Engineer: The target is defense protein Hdd11, from Tenthredinoidea.

Target sequence: MLRFFLLIASIVAAAQGFSAGAPPAVCEDMTPKHHVDPQAGPSPFKISIDKSTISPGDKVEITLEALDHATFKGFLVEGRQGNDIIGSFSVDPNDKEAQTIDCPKGEKNAVTHKNSEEKSKKILTWEAPADFSGIVVFKATFVKDGGTFWVGQTSSNLRVVKH

Starting binder: MTKEELKERIIKEFNAELHDEEDDYLGFEIYDEDNPNVQYYVSIKYDDEKEMATHLDIEKTTKEGSVKMAEIKKPQTAEEVIKLIKEVKNQ

In silico complex, binder last:
């Protein structure tokens, strides 16, 4: 009986340490370092954008959303041209669910969770570089729990077009 | 050494930040003392009953990208884990 109480207390203490979000080490492959394979089937989570075409320097809203009463505890979102992580996100410093990180070769070019609380929807703001034109795809990794995650779910294409 | 003891030892010895934890897993962020743009991420699958790490991965991330410094998939004692972290940081 006492041994089970000590294990329960250890589990509670461990949960308090999980607020940090994705580390920069996962920026390129977007895969959690849990040493567990990603889920192969359809994702219960999706990523979408509110516009299909913008000008350089313009903003787009990105929606992360859980389907069918699912929830996710973690996420990582990047705007990409191929393998290049481009643009920047803005997140209110007082936001309790999301924070920016600096993936290699940029600043504030990815957004991750701030805590391990269950989430069903998150709206993010991304800004295209002022000197960029081309096709951007937003990629998201969603974590339901430590062993259950879907890597690199994609948005529709965003066209960034100069006048 | 239990998982909890290893956790406390790594935090103290390397000034590590606990980033992620599961029943059988520890993940740490360690910043290089001489270069604040250098981060080491240490991920450890740990069997508390056997008191052994079963998977150890150390990656170095800079502004230019990430490089895998070590990956060990065979059993390691807690002391072997700590020794490898020291060796990687001294390279």

Analyst: Every structure here is modeled, and every binding effect is a prediction rather than a measurement.

Engineer: The starting binder is our reference. What does E4M/E21L do?

Analyst: Predicted affinity is much lower. Binder Glu21, on strand 1, rests against target Phe18, while Glu4, in the binder's first helix, has no stable contact. Leucine might seem a good partner for phenylalanine, but the candidate has no reliable bound pose, and neither edit can be singled out.

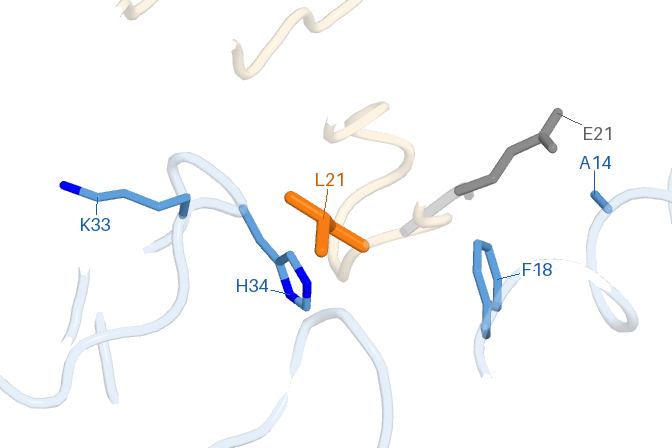
E21L overlaid on the reference pose near target Phe18, Lys33 and His34, with the old side chain gray, the new one orange and target residues blue. Each close-up shows one of several predicted models, with close polar atoms joined by dashes; only those that persist from model to model count as bonds in the text.

Engineer: What about Q39V?

Analyst: Computed binding goes down sharply. Binder Gln39, on strand 3, lies against target Pro24. The shorter, branched valine may not reach that ring, though the complex is too uncertain to confirm this.

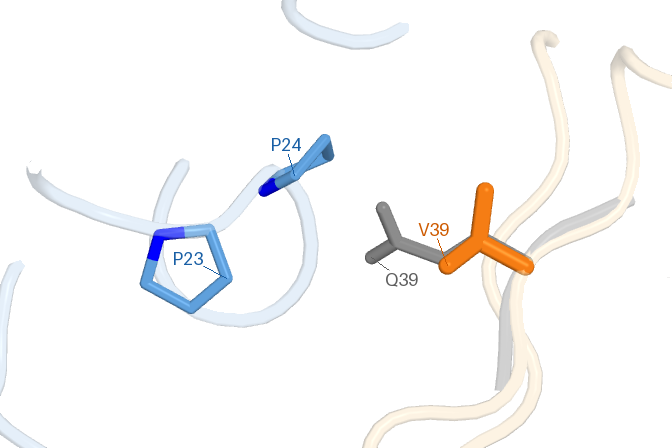
Q39V overlaid on the reference pose, with target Pro23 and Pro24.

Engineer: And Y25I?

Analyst: That is a predicted gain, and it becomes the reference. On strand 2, binder Tyr25 touches target Lys33, His34 and His35 and hydrogen-bonds to the Lys33 backbone. Isoleucine keeps only the His34 contact, but binder Ser43 now bonds to that backbone. The smaller side chain may let the target loop settle against the sheet.

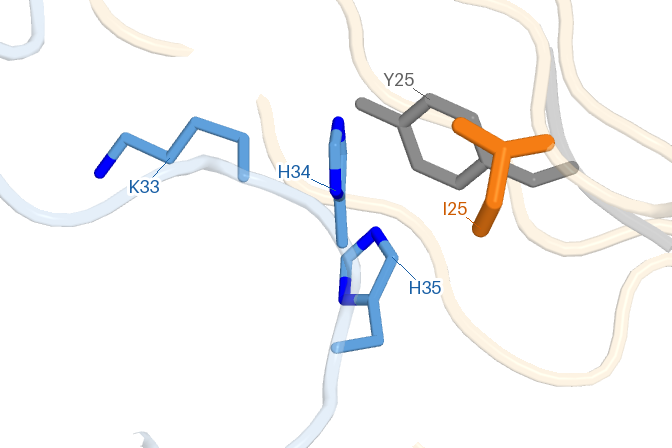
Y25I beside target Lys33, His34 and His35.

Engineer: How does Q39L/S66M fare?

Analyst: It brings a large predicted loss. Binder Gln39 loses its amide beside target Pro24, and binder Ser66, on strand 5, which only grazes target Pro24, Ala25 and Glu28, grows longer. Both become more hydrophobic, but no dependable pose shows which matters.

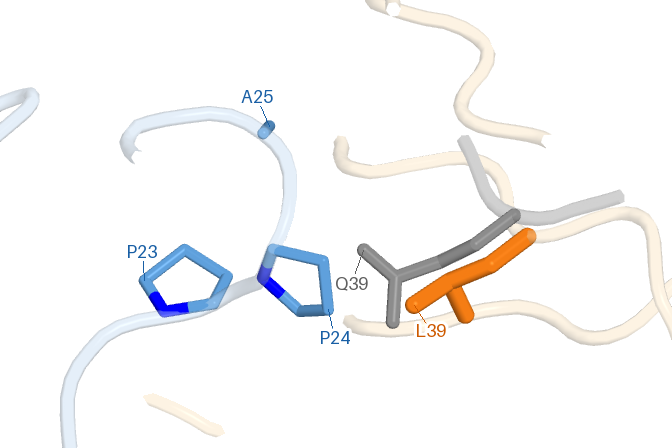
Q39L with target Pro23, Pro24 and Ala25.

Engineer: What happens with H19Q/T61Y?

Analyst: Predicted affinity is far lower, and the binder's placement becomes uncertain. Binder His19, on strand 1, hydrogen-bonds to the target backbone at Ala20 and Gly21 and leans on Pro23. Binder Thr61, on strand 4, meets target Pro24. Losing the histidine ring or crowding in a tyrosine could each be responsible.

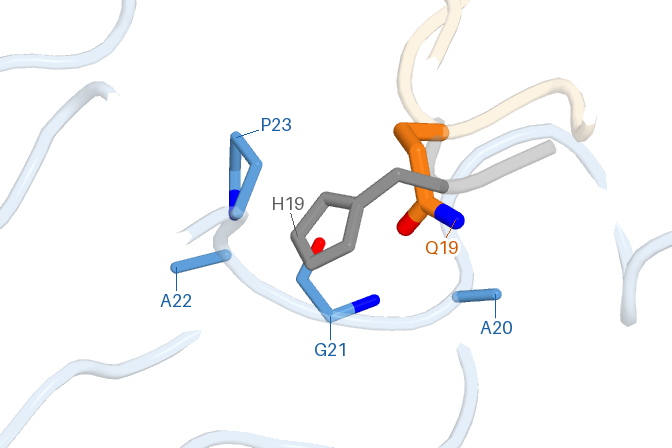
H19Q alongside target Ala20 through Pro23.

Engineer: And L18T/Y41W?

Analyst: The pair is computed to be strongly unfavorable, with no convincing pose. Binder Leu18 has no lasting contact in the reference, whereas binder Tyr41, on strand 3, sits among target Pro23, Ala25 and Lys33. Tryptophan may fit poorly there, but its effect isn't isolated.

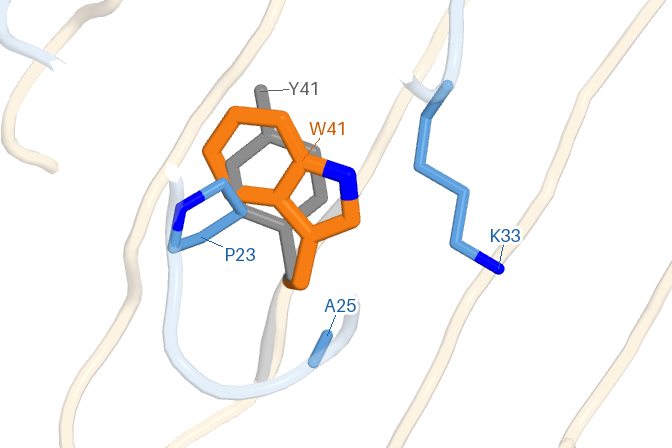
Y41W overlaid on the reference pose, with target Pro23, Ala25 and Lys33.

Engineer: What does T61V give?

Analyst: Computed binding goes up, making this the reference. Valine swaps threonine's hydroxyl for a methyl and touches target Ala25 as well as Pro24, so a small nonpolar group seems to suit that patch. Elsewhere, binder Leu18, His19 and Glu59 gain packing against target Phe18, Ala20 and Lys33, respectively.

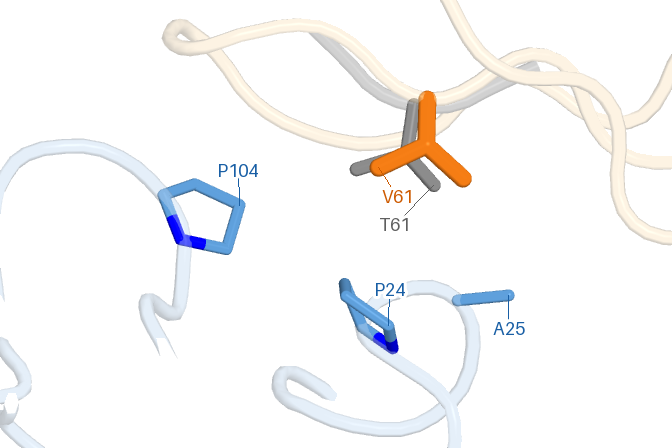
T61V with target Pro24, Ala25 and Pro104.

Engineer: How about H19Y/S66E?

Analyst: There is a large predicted loss, without a trustworthy pose. Tyrosine may be too big where binder His19 fits along target Ala20, Gly21 and Pro23, and the new glutamate may repel target Glu28. This candidate can't separate the two.

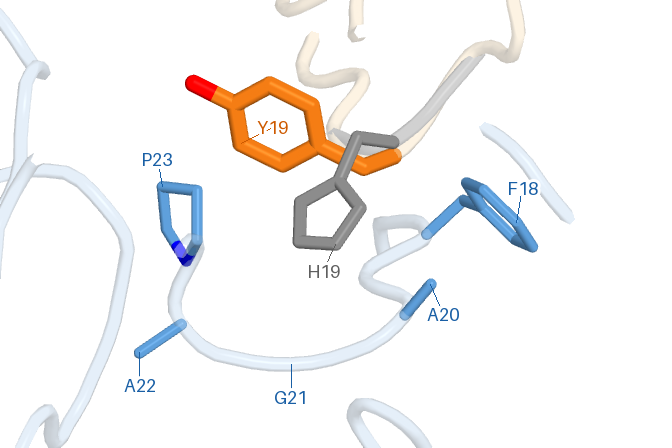
H19Y overlaid on the reference pose, with target Phe18 and Ala20 through Pro23.

Engineer: And E29R?

Analyst: Computed binding goes down steeply, and no clear pose emerges. Binder Glu29, on strand 2, only brushes target Pro23 and Pro24. Arginine adds length and reverses the charge, but the contacts don't explain the result.

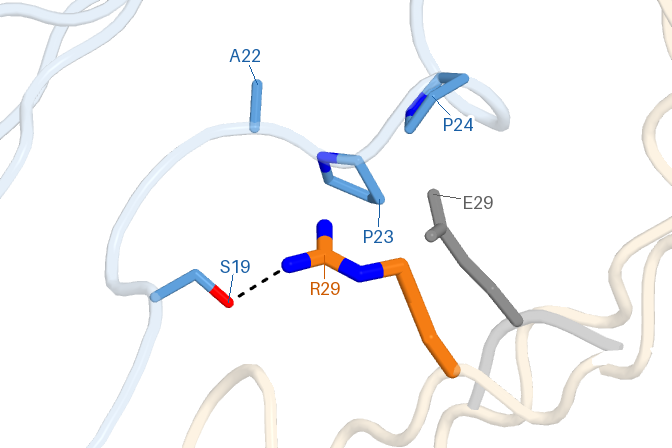
E29R near target Ser19, Ala22, Pro23 and Pro24.

Engineer: What about Y41E?

Analyst: Predicted affinity is much lower, with the binding mode unresolved. Glutamate probably can't replace the broad ring that binder Tyr41 offers target Pro23, Ala25 and Lys33, even though its charge complements the lysine.

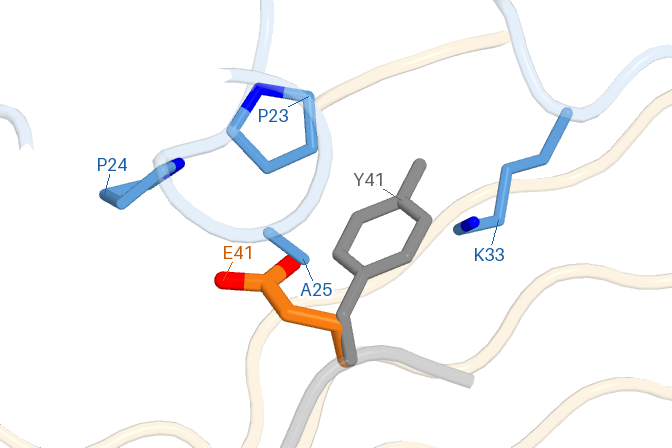
Y41E with target Pro23, Pro24, Ala25 and Lys33.

Engineer: And Y41F?

Analyst: This too is a large predicted loss with no reliable pose. Phenylalanine keeps the ring and drops only the hydroxyl, suggesting that the hydroxyl matters. Binder Tyr41 shows no hydrogen bond to the target, however, so the reason is unclear.

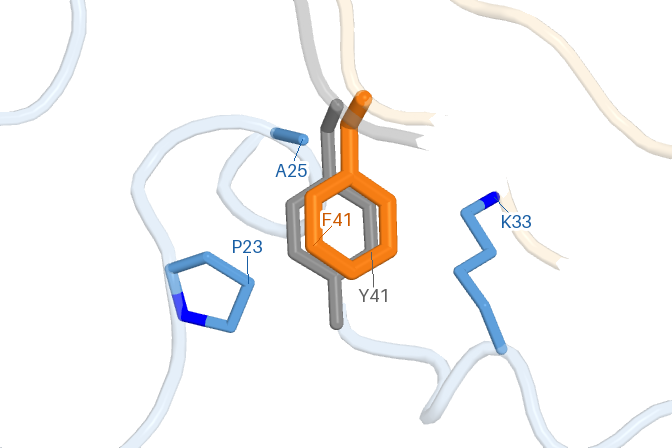
Y41F with target Pro23, Ala25 and Lys33.

Engineer: How does S66W do?

Analyst: It is computed to be highly unfavorable. Binder Ser66 scarcely reaches target Ala25 and Glu28, and a rigid indole may overfill the gap. There is no settled pose to check that against.

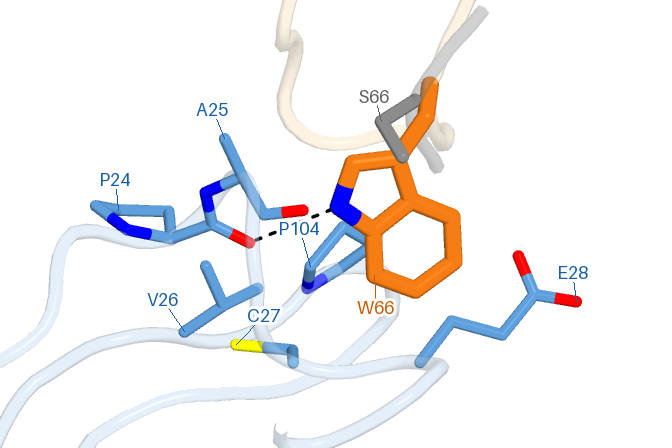
S66W near target Pro24 through Glu28 and Pro104.

Engineer: What comes of L56Y/G65M?

Analyst: Predicted affinity is far lower. Despite the added bulk, binder positions 56, on strand 4, and 65, on strand 5, still only skim target His35 and Pro104, respectively. Binder Ser43 and Glu59 gain packing, but His19 and Glu21 lose their backbone hydrogen bonds to target Ala20 and Phe18, and the histidine stops packing against target Gly21. The binder may shift at strand 1's expense.

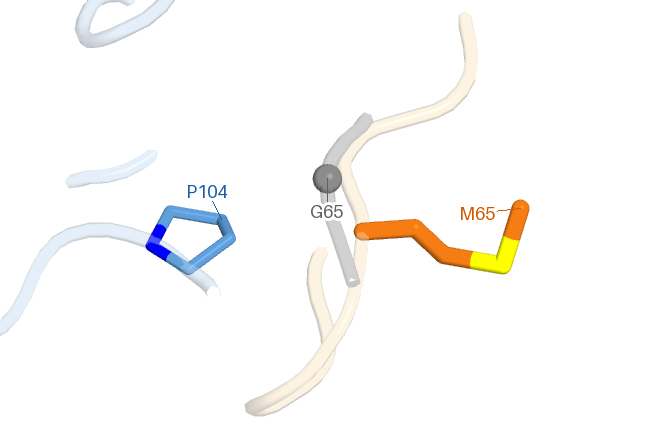
G65M beside target Pro104.

Engineer: And E21S/I25N?

Analyst: Computed binding goes down a long way, leaving the pose in doubt. Binder Glu21 bonds to target Phe18 through its backbone, which serine could in principle preserve. Binder Ile25 gives target His34 a nonpolar surface that asparagine lacks. Either edit may contribute.

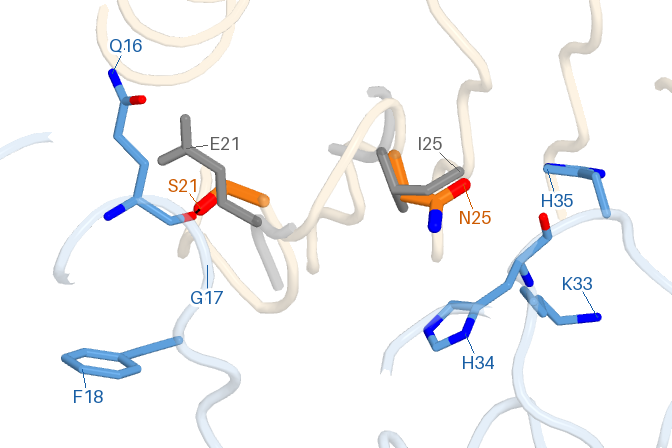
E21S/I25N with target Gln16 through Phe18 and Lys33 through His35.

Engineer: What does S66E do alone?

Analyst: It gives a large predicted loss and no credible pose. Replacing the binder's small serine with an acid near target Glu28 plausibly causes repulsion. This edit could account for the H19Y/S66E result, so the effect of H19Y remains unknown.

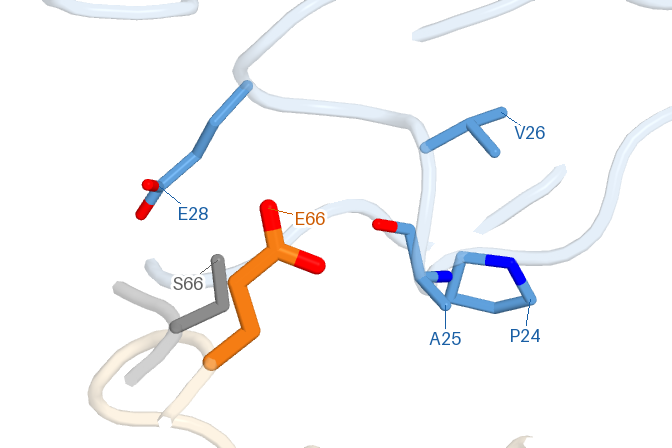
S66E near target Pro24, Ala25, Val26 and Glu28.

Engineer: How about E59D/S66I?

Analyst: Predicted affinity is higher, and this becomes the reference. Binder Ile66 packs against target Ala25, Glu28 and Pro104, where serine made little contact. On strand 4, binder Asp59 keeps the salt bridge to target Lys33 but not glutamate's packing. Binder Leu18 loses its contact with target Phe18, and binder His19 loses some of its hold on target Ala20 and Gly21. The new packing may outweigh those losses, but neither edit is tested alone.

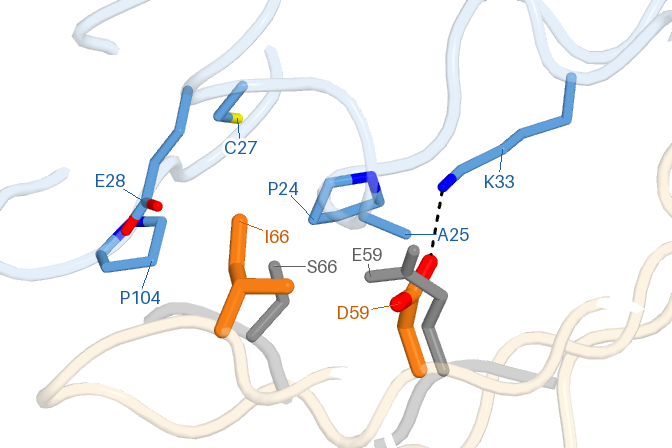
E59D/S66I with target Ala25, Glu28, Lys33 and Pro104.

Engineer: Which candidate is best overall?

Analyst: The one carrying Y25I/E59D/T61V/S66I. Its predicted affinity is far higher than the starting binder's, and its interface is modeled with confidence.

Final sequence: MTKEELKERIIKEFNAELHDEEDDILGFEIYDEDNPNVQYYVSIKYDDEKEMATHLDIDKVTKEGIVKMAEIKKPQTAEEVIKLIKEVKNQ

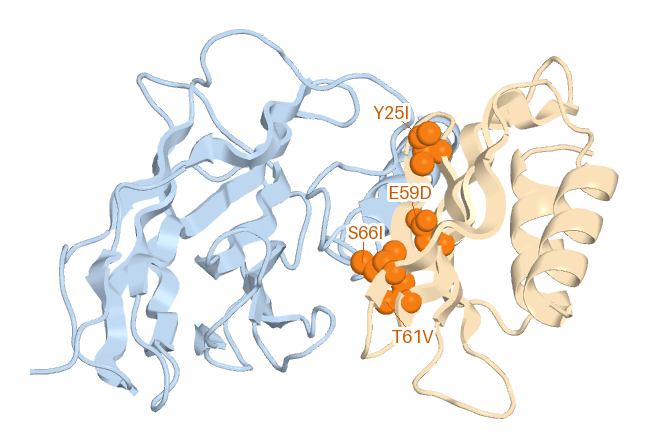
The final complex, with the target pale blue, the binder pale orange and side chains that differ from the start as orange spheres.

Engineer: What does this target want from a binder?

Analyst: The predictions favor a sheet that engages two stretches of target loop. Along target Ala20 to Glu28, binder His19 supplies packing and a hydrogen bond, while Val61 and Ile66 offer branched, nonpolar side chains. Binder Tyr41 spans both stretches, and even phenylalanine is a poor substitute.

At target Lys33 to His35, they favor mostly polar partners on the binder: Asp57 and Asp59 for salt bridges to the lysine, Asp20 and Ser43 for hydrogen bonds, and Ile25, Lys45 and His55 for packing against the histidines. Binder Lys63 adds a backbone hydrogen bond to target Lys105.

On the binder, the predictions argue against tryptophan or glutamate at 66, glutamate at 41, valine at 39 and arginine at 29. Keeping His19 also looks prudent, although its replacements appear only alongside other edits.